# Fitting a minibinder to a catfish immunoglobulin domain

A tryptophan stands in a strand of this target, right beside an arginine and just past a small, glycine-rich loop. More arginines lie nearby. The protein is an immunoglobulin V-set domain-containing protein from Siluroidei, the catfishes, and the binder is a 65-residue helical miniprotein.

Target sequence: MKTLYLFTLTLSGVLTQVSDFLVKYPYNPICAVRGFSVSIPCSYYYPTSNPRIQVTQKLWCSMNSNTERCTDPPYVYNSSSITTSDFEYAGDNKSNCTLLIHNVQFSYSGEYRFRFITDKAGGRWTGVPGAILQVAGKF

Starting binder: SEQLAKDMADMATLRAMIKEIRQILASTPPDTPETKILHMKLEQRLFDAEQWLAEVQERVRRANQ

Folding the sequences together gives this model.
């Protein structure tokens, strides 16, 4: 009885945790003017009440160039491989995933997705649908 | 070994997640804006879970050789 009851509770716990990982883009679509900077506001969530889950990697993809599900390169931002580019991570390792894009170009228009990876099984998540960036010219 | 025991536990967790996600997808037609978004999210999770399971299974298979 105890073993079956504990197994059932464990399975139910796994089932309910499917909804505990998520990414939100509070402003979508985002409009930007060519040559200026713009941010893509972003928040991410994962179970924190039992603080054993750690975020180990954070990624941003342009879906113009990423033909996969943001699970493989190329990335516009990778926390494990810092490069100099127009794309800057303005978030943190906790809950803010905001991407800052400098000197926006018309070719930057498109869908962007945030992905984070944790140290727990099932704890990899990409925010879908992504944030849409629309770049326009100056008047 | 500790790695093998962790890998076996991770496989069990991933299999349970995959089963649940497939059951929800099969029982919830994507016929409203809300259920279409739910399907998109669950299909991403399913892809990630299946990819991770394959990685762990291969590691365990090699460890048993």
């Amino acid at each position: 009885m105890k073993t079956l009851y504990l197994f059932t509770l464990t399975l139910s716990g796994v089932l309910t945790q499917v909804s505990d990982f998520l990414v939100k883009y509070p402003y979508n679509p985002i409009c930007a003017v060519r040559g200026f900077s713009v941010s893509i506001p972003c928040s991410y969530y994962y179970p924190t009440s039992n603080p054993r889950i750690q975020v180990t990697q954070k990624l941003w993809c342009s879906m113009n160039s990423n033909t996969e599900r943001c699970t493989d390169p190329p990335y516009v931002y990778n926390s494990s491989s810092i490069t100099t580019s127009d794309f800057e991570y303005a978030g943190d390792n906790k809950s803010n995933c905001t991407l800052l894009i400098h000197n926006v170009q018309f070719s930057y228009s498109g869908e962007y997705r945030f992905r984070f990876i944790t140290d727990k099984a099932g704890g990899r998540w990409t925010g879908v649908p992504g944030a849409i960036l629309q770049v326009a010219g100056k008047f | 070994s500790e790695q093998l025991a962790k890998d076996m536990a991770d496989m069990a967790t991933l299999r349970a997640m995959i089963k649940e996600i497939r059951q929800i997808l099969a029982s919830t037609p994507p016929d409203t804006p809300e259920t279409k978004i739910l399907h998109m999210k669950l299909e991403q999770r399913l892809f990630d879970a299946e990819q991770w399971l394959a990685e762990v299974q291969e590691r365990v298979r090699r460890a048993n050789q």

The binder's second helix lies across the target's W125, R124 and R115, while its first helix meets the loop at A121 and G122. Every structure here is a model, and every binding outcome is a prediction drawn from such models, not a measurement. Each trial makes substitutions in the incumbent, the best design so far, and is compared with it.

## 1. What does W52→E do beside the glycine-rich loop?

The binder's W52, on the second helix, lies against the target from K120 through R124.

Result: computed binding rises sharply, and this variant becomes the incumbent. E52 still touches the target's A121 and R124, adding a salt bridge to R124 and a hydrogen bond to the G122 backbone. The binder shifts, and its K41 and Q44 pick up hydrogen bonds to the target's backbone. A carboxylate probably suits this polar spot better than a bulky ring.

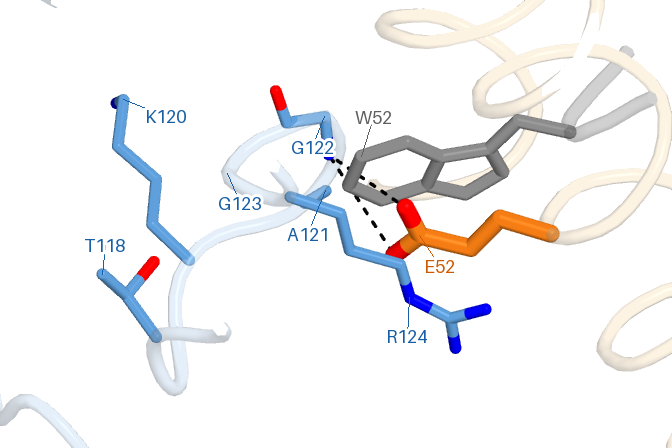
W52→E beside target residues K120 to R124, with the old side chain in gray, the new one in orange and the target in blue. Throughout, dashed lines are the polar contacts of just the one model drawn; a bond that most other predictions lack is treated as absent in the text.

## 2. How does F47→M fare?

The binder's F47, also on the second helix, rests on the target's R69 and T71.

Result: computed binding goes down, so F47 stays. Methionine reaches the same residues plus the target's E68, but the binder's K41 loses its hydrogen bond to the V128 backbone. A flat ring may fit here better than a flexible chain.

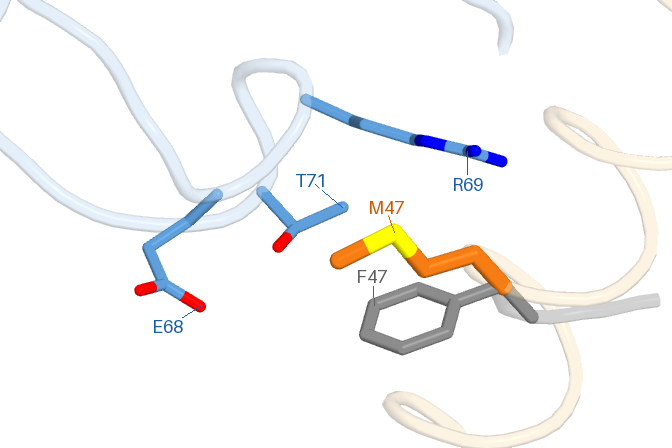
F47→M with the target's E68, R69 and T71.

## 3. What comes of I24→Q + Q44→I?

On the binder's first helix, I24 touches the target's T10 and L15. On the second, Q44 hydrogen-bonds to the target's R69 backbone and contacts T126 and V128.

Result: computed binding goes up, and both substitutions are carried forward. Q24 has no lasting contact in this model, while I44 sits against the target's R69 and V128. The binder moves, bringing its I37 onto the target's P129. Nonpolar packing near V128 could explain the gain, but neither substitution can be credited alone.

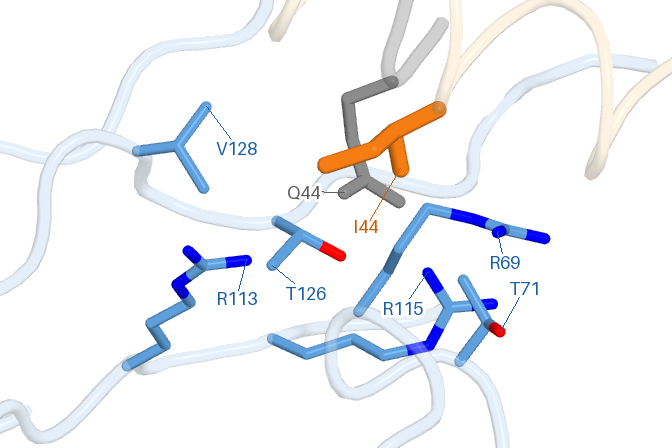
Q44→I among the target's R69, T126 and V128.

## 4. What happens with E52→G?

The binder's E52 pairs with the target's R124, touches A121 and hydrogen-bonds to the G122 backbone.

Result: computed binding falls steeply, and E52 is kept. Glycine only grazes the target's G122 and R124, and the shifted binder loses contacts at its M17 and F47. The earlier gain therefore seems to need the glutamate itself, beyond removal of the tryptophan. Glycine may also loosen the helix.

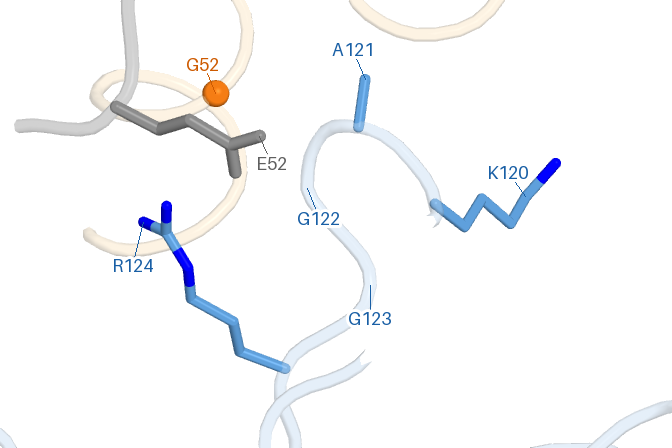
E52→G beside the target's A121, G122 and R124.

## 5. Where does I37→D + F47→Y lead?

The binder's I37, early in the second helix, touches the target's P129. Its F47 lies on R69 and T71.

Result: computed binding is about level, and the incumbent stays. D37 still meets P129. Y47 keeps T71 and hydrogen-bonds to the target's D72, while the binder shifts and its E43 pairs with the target's R69. The new polar bonds may only repay the cost of taking those groups out of water.

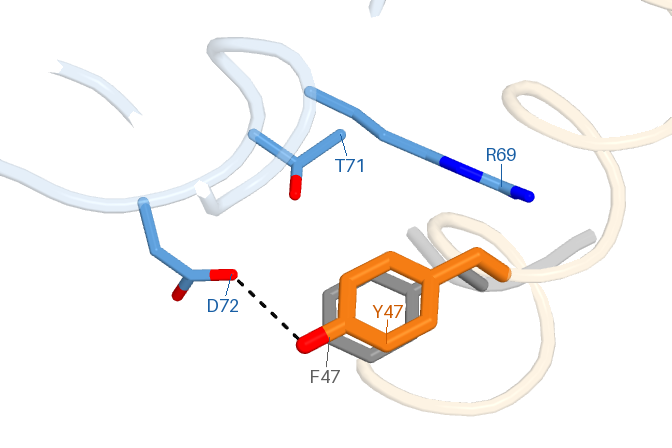
F47→Y with the target's R69, T71 and D72.

## 6. What is the effect of E55→K?

The binder's E55, a helical turn beyond E52, forms its own salt bridge with the target's R124.

Result: there is a large drop in computed binding, so E55 remains. K55 finds no stable partner, the binder moves, and its I37 and I44 lose contact with the target's P129 and R69, respectively. The reversal likely turns attraction to R124 into repulsion.

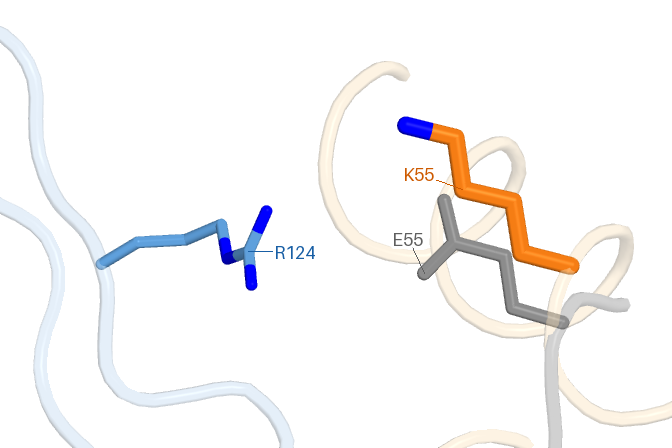
E55→K near the target's R124.

## 7. How does D48→E compare?

In the middle of the second helix, the binder's D48 forms a salt bridge with the target's R115 and touches R124.

Result: computed binding goes far down, and D48 is retained. Glutamate still pairs with R115, and it touches the target's T71 and hydrogen-bonds to T126. However, the R124 contact disappears and the binder shifts, its I44 leaving the target's R69. The extra methylene probably pushes the helix out of place, suggesting that length matters as well as charge.

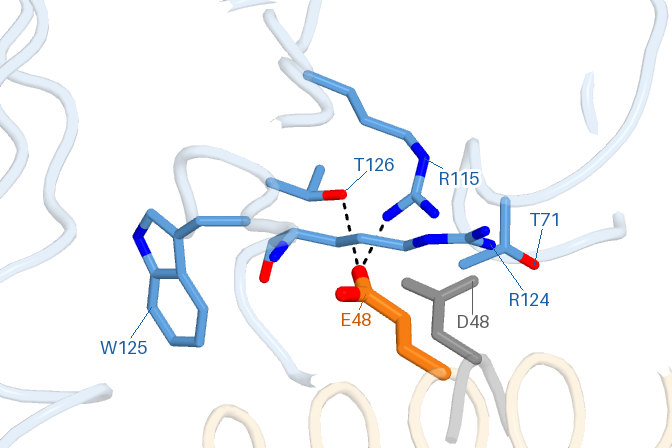
D48→E among the target's T71, R115, R124 and T126.

## 8. And D48→Y?

This substitution puts an uncharged ring in place of the binder aspartate that meets the target's R115 and R124.

Result: computed binding drops heavily, leaving the incumbent in place. The model cannot place the binder reliably, so there are no contacts to interpret. Tyrosine presumably removes the charge pairing and crowds a tight spot.

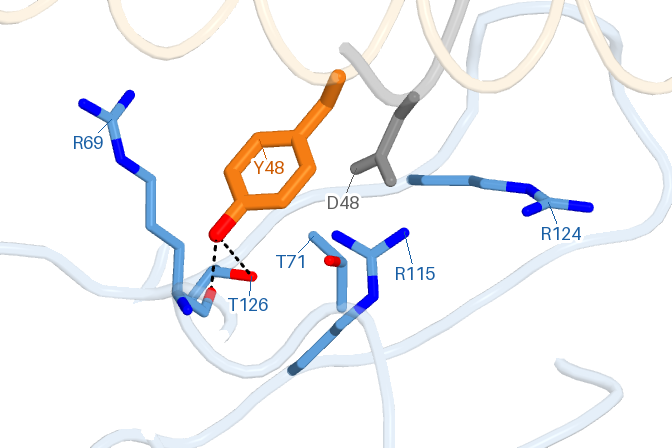
D48→Y with the target's R115, R124 and T126.

## 9. What follows from I44→K + R45→Y?

The binder's I44 contacts the target's R69 and V128, and its neighbor R45 lies against the target's V18 and W125.

Result: down goes computed binding, by a wide margin, and neither substitution is kept. No dependable binding arrangement emerges. Lysine might be repelled by R69, or tyrosine might fit poorly beside W125, but this pair cannot separate the possibilities.

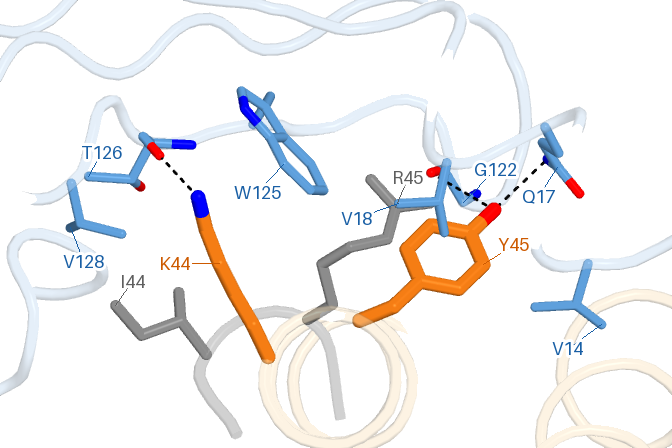
I44→K + R45→Y near the target's V18, W125 and V128.

## 10. What does K41→Q bring?

The binder's K41, on the second helix, touches the target's V128.

Result: computed binding goes up, making this the new incumbent. The binder settles differently, with Q41 against both W125 and V128 of the target. A neutral amide may be easier to tuck against these nonpolar side chains than a charged amine, especially on an arginine-rich surface.

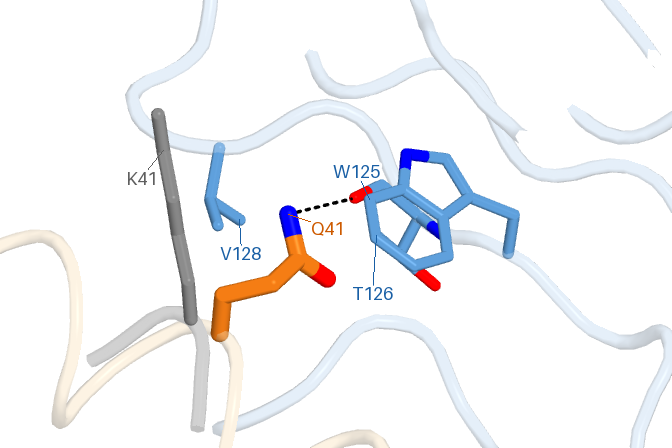
K41→Q with the target's W125, T126 and V128.

## 11. How does E43→N + F47→H turn out?

The binder's E43 has no regular partner on the target, and its F47 now rests on the target's T71.

Result: computed binding hardly moves, and the incumbent holds. N43 stays free, while H47 touches the target's R69 and T71 and hydrogen-bonds to the latter. The binder shifts, and its T13 leaves the target's A121. Taken with the tyrosine and methionine variants, this suggests a preference for a ring at 47, although both alternative rings came with a second substitution.

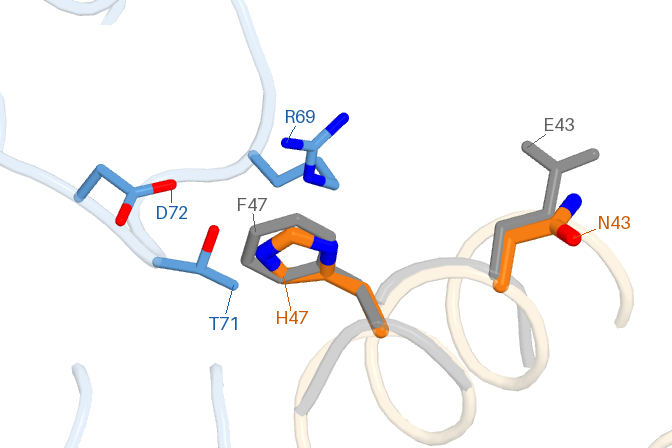
E43→N + F47→H near the target's R69, T71 and D72.

## 12. What about E20→S + M40→E?

The binder's E20, on the first helix, makes no consistent contact. Its M40, on the second, touches the target's V128.

Result: computed binding is essentially unchanged, and the pair is not adopted. S20 is also unengaged. E40 keeps V128 and forms a salt bridge with the target's R113, and the binder's E43 pairs with R69. Meanwhile, binder residues Q41 and I44 lose V128, so the gains and losses may cancel.

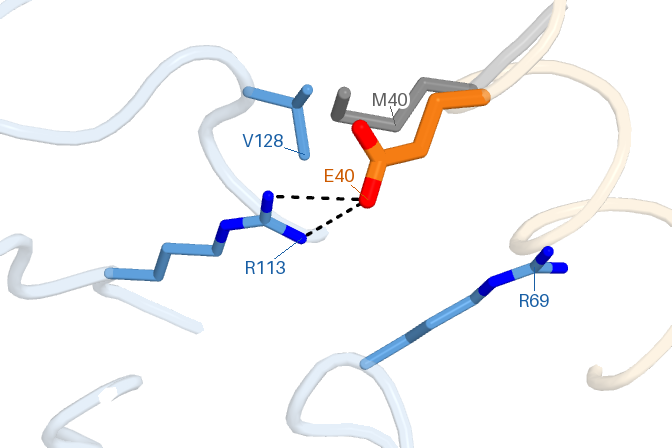
M40→E with the target's R69, R113 and V128.

## 13. What does E43→N do alone?

In the incumbent, binder residue E43 sits on the second helix without steadily touching the target.

Result: computed binding stays about the same, and E43 remains. Asparagine makes no lasting contact either. This implies that H47 was roughly neutral in trial 11.

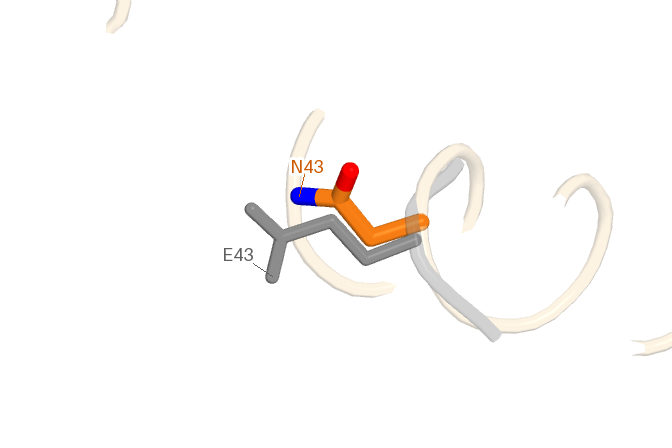
E43→N, with no target residue near enough to be drawn.

## 14. What does M40→E do alone?

The binder's M40 lies on the target's V128, and this time E20 is left as it is.

Result: no real change appears in computed binding, so M40 stays. Salt bridges again join binder E40 to target R113 and binder E43 to target R69, while the binder's I44 loses V128. Extra charge pairs here seem to offer no net gain over the packing they replace.

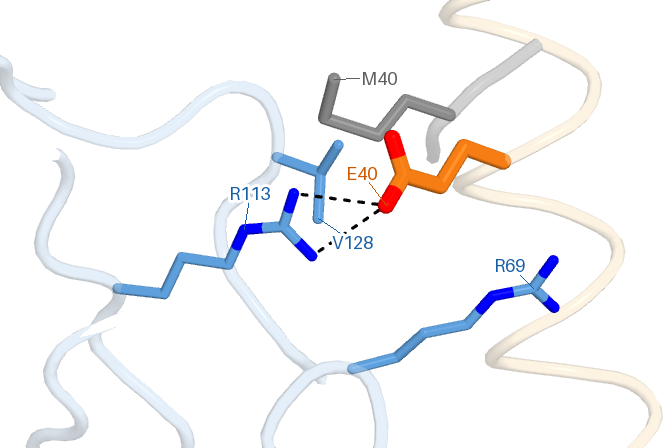
M40→E alone, beside the target's R69, R113 and V128.

## 15. What is the outcome of D48→F + E52→L?

The binder's D48 pairs with the target's R115, and its E52 engages R124 and the G122 backbone. Both replacements are hydrophobic.

Result: computed binding plunges, and both acids are kept. The binder's position on the target becomes uncertain. Lost charge pairing is a likely cause, consistent with the earlier single substitutions at these positions, though each one's share is unknown.

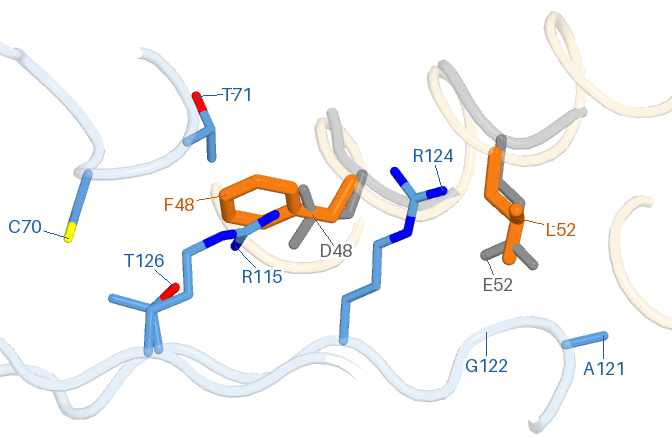
D48→F + E52→L, laid onto the earlier design's pose, near the target's R115, G122 and R124.

## 16. Does E2→A make a difference?

The binder's E2, at the start of the first helix, has no steady hold on the target.

Result: computed binding is much as before, and the incumbent stands. Alanine is equally unengaged, as expected for a position outside the interface.

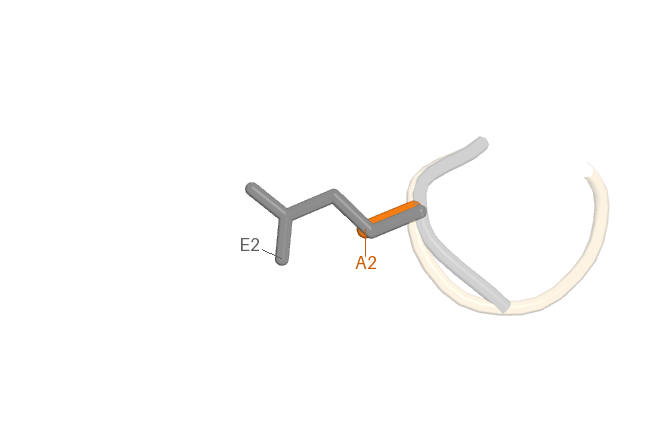
E2→A, with no target residue close enough to show.

## 17. How does L14→F play out?

The binder's L14, on the first helix, touches the target's A121.

Result: computed binding declines, and L14 is retained. Phenylalanine still meets A121, but the binder's D10, T13 and E52 all lose it. The larger ring probably holds its neighbors away from the loop.

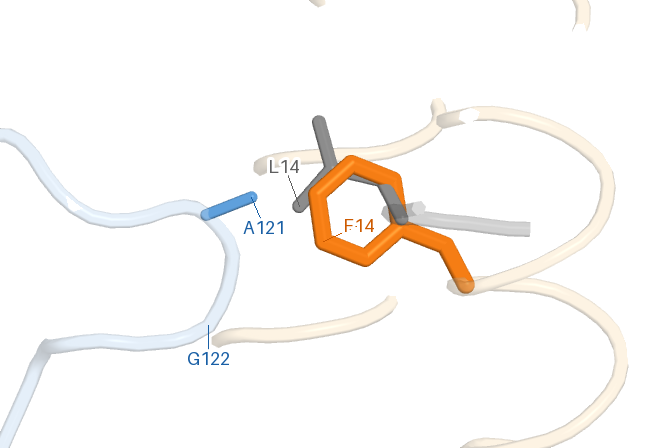
L14→F beside the target's A121 and G122.

## 18. What results from T13→A + L14→P?

The binder's T13 and L14 both lie against the target's A121.

Result: computed binding goes down sharply, and neither substitution is carried forward. Both new residues lose touch with the target, and the binder's D10 also leaves A121. Proline likely distorts the helix, though the alanine's contribution is not isolated.

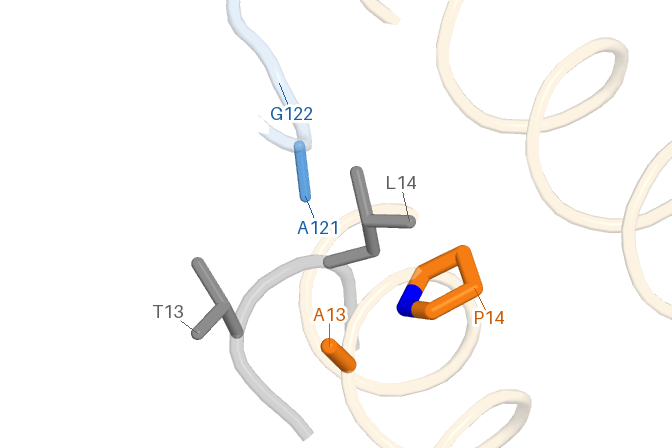
T13→A + L14→P near the target's A121 and G122.

## The final design and what the target favors

The best design overall is the incumbent from trial 10, carrying I24→Q + K41→Q + Q44→I + W52→E. Its computed binding is far above that of the start, and its interface is predicted with confidence. In this model, the binder's Q24 also hydrogen-bonds to the target's T16.

Final binder: SEQLAKDMADMATLRAMIKEIRQQLASTPPDTPETKILHMQLEIRLFDAEQELAEVQERVRRANQ

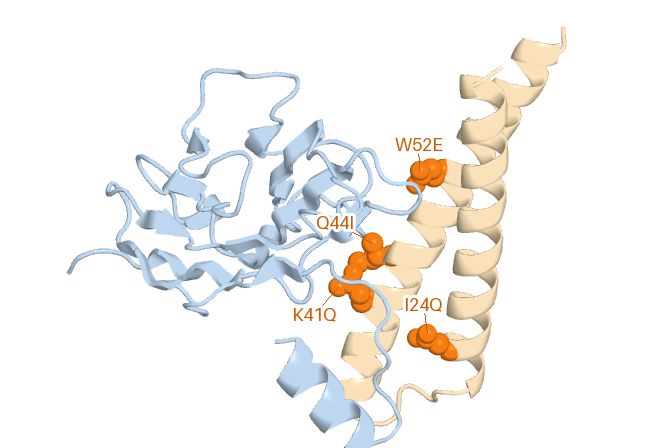
The whole final complex, with the target in pale blue, the binder in pale orange and the side chains that differ from the start as orange spheres.

Above all, the predictions favor a row of acids on the binder's second helix. Position 48 wants the short reach of aspartate toward the target's R115. Glutamates at 52 and 55 pair with the target's R124, and E52 also bonds to the G122 backbone.

Around the target's W125 and V128, the models favor neutral glutamine at binder position 41, alongside I44 (gained together with Q24) and the original R45. A ring appears to suit binder position 47 near the target's T71, and leucine at binder position 14 fits the target's A121 better than phenylalanine does. Binder positions 2, 40 and 43 tolerate the changes tried, without predicted benefit.

The predictions argue against lengthening D48, removing or reversing the charges in the acidic row, and crowding or kinking the first helix where it meets the target's loop.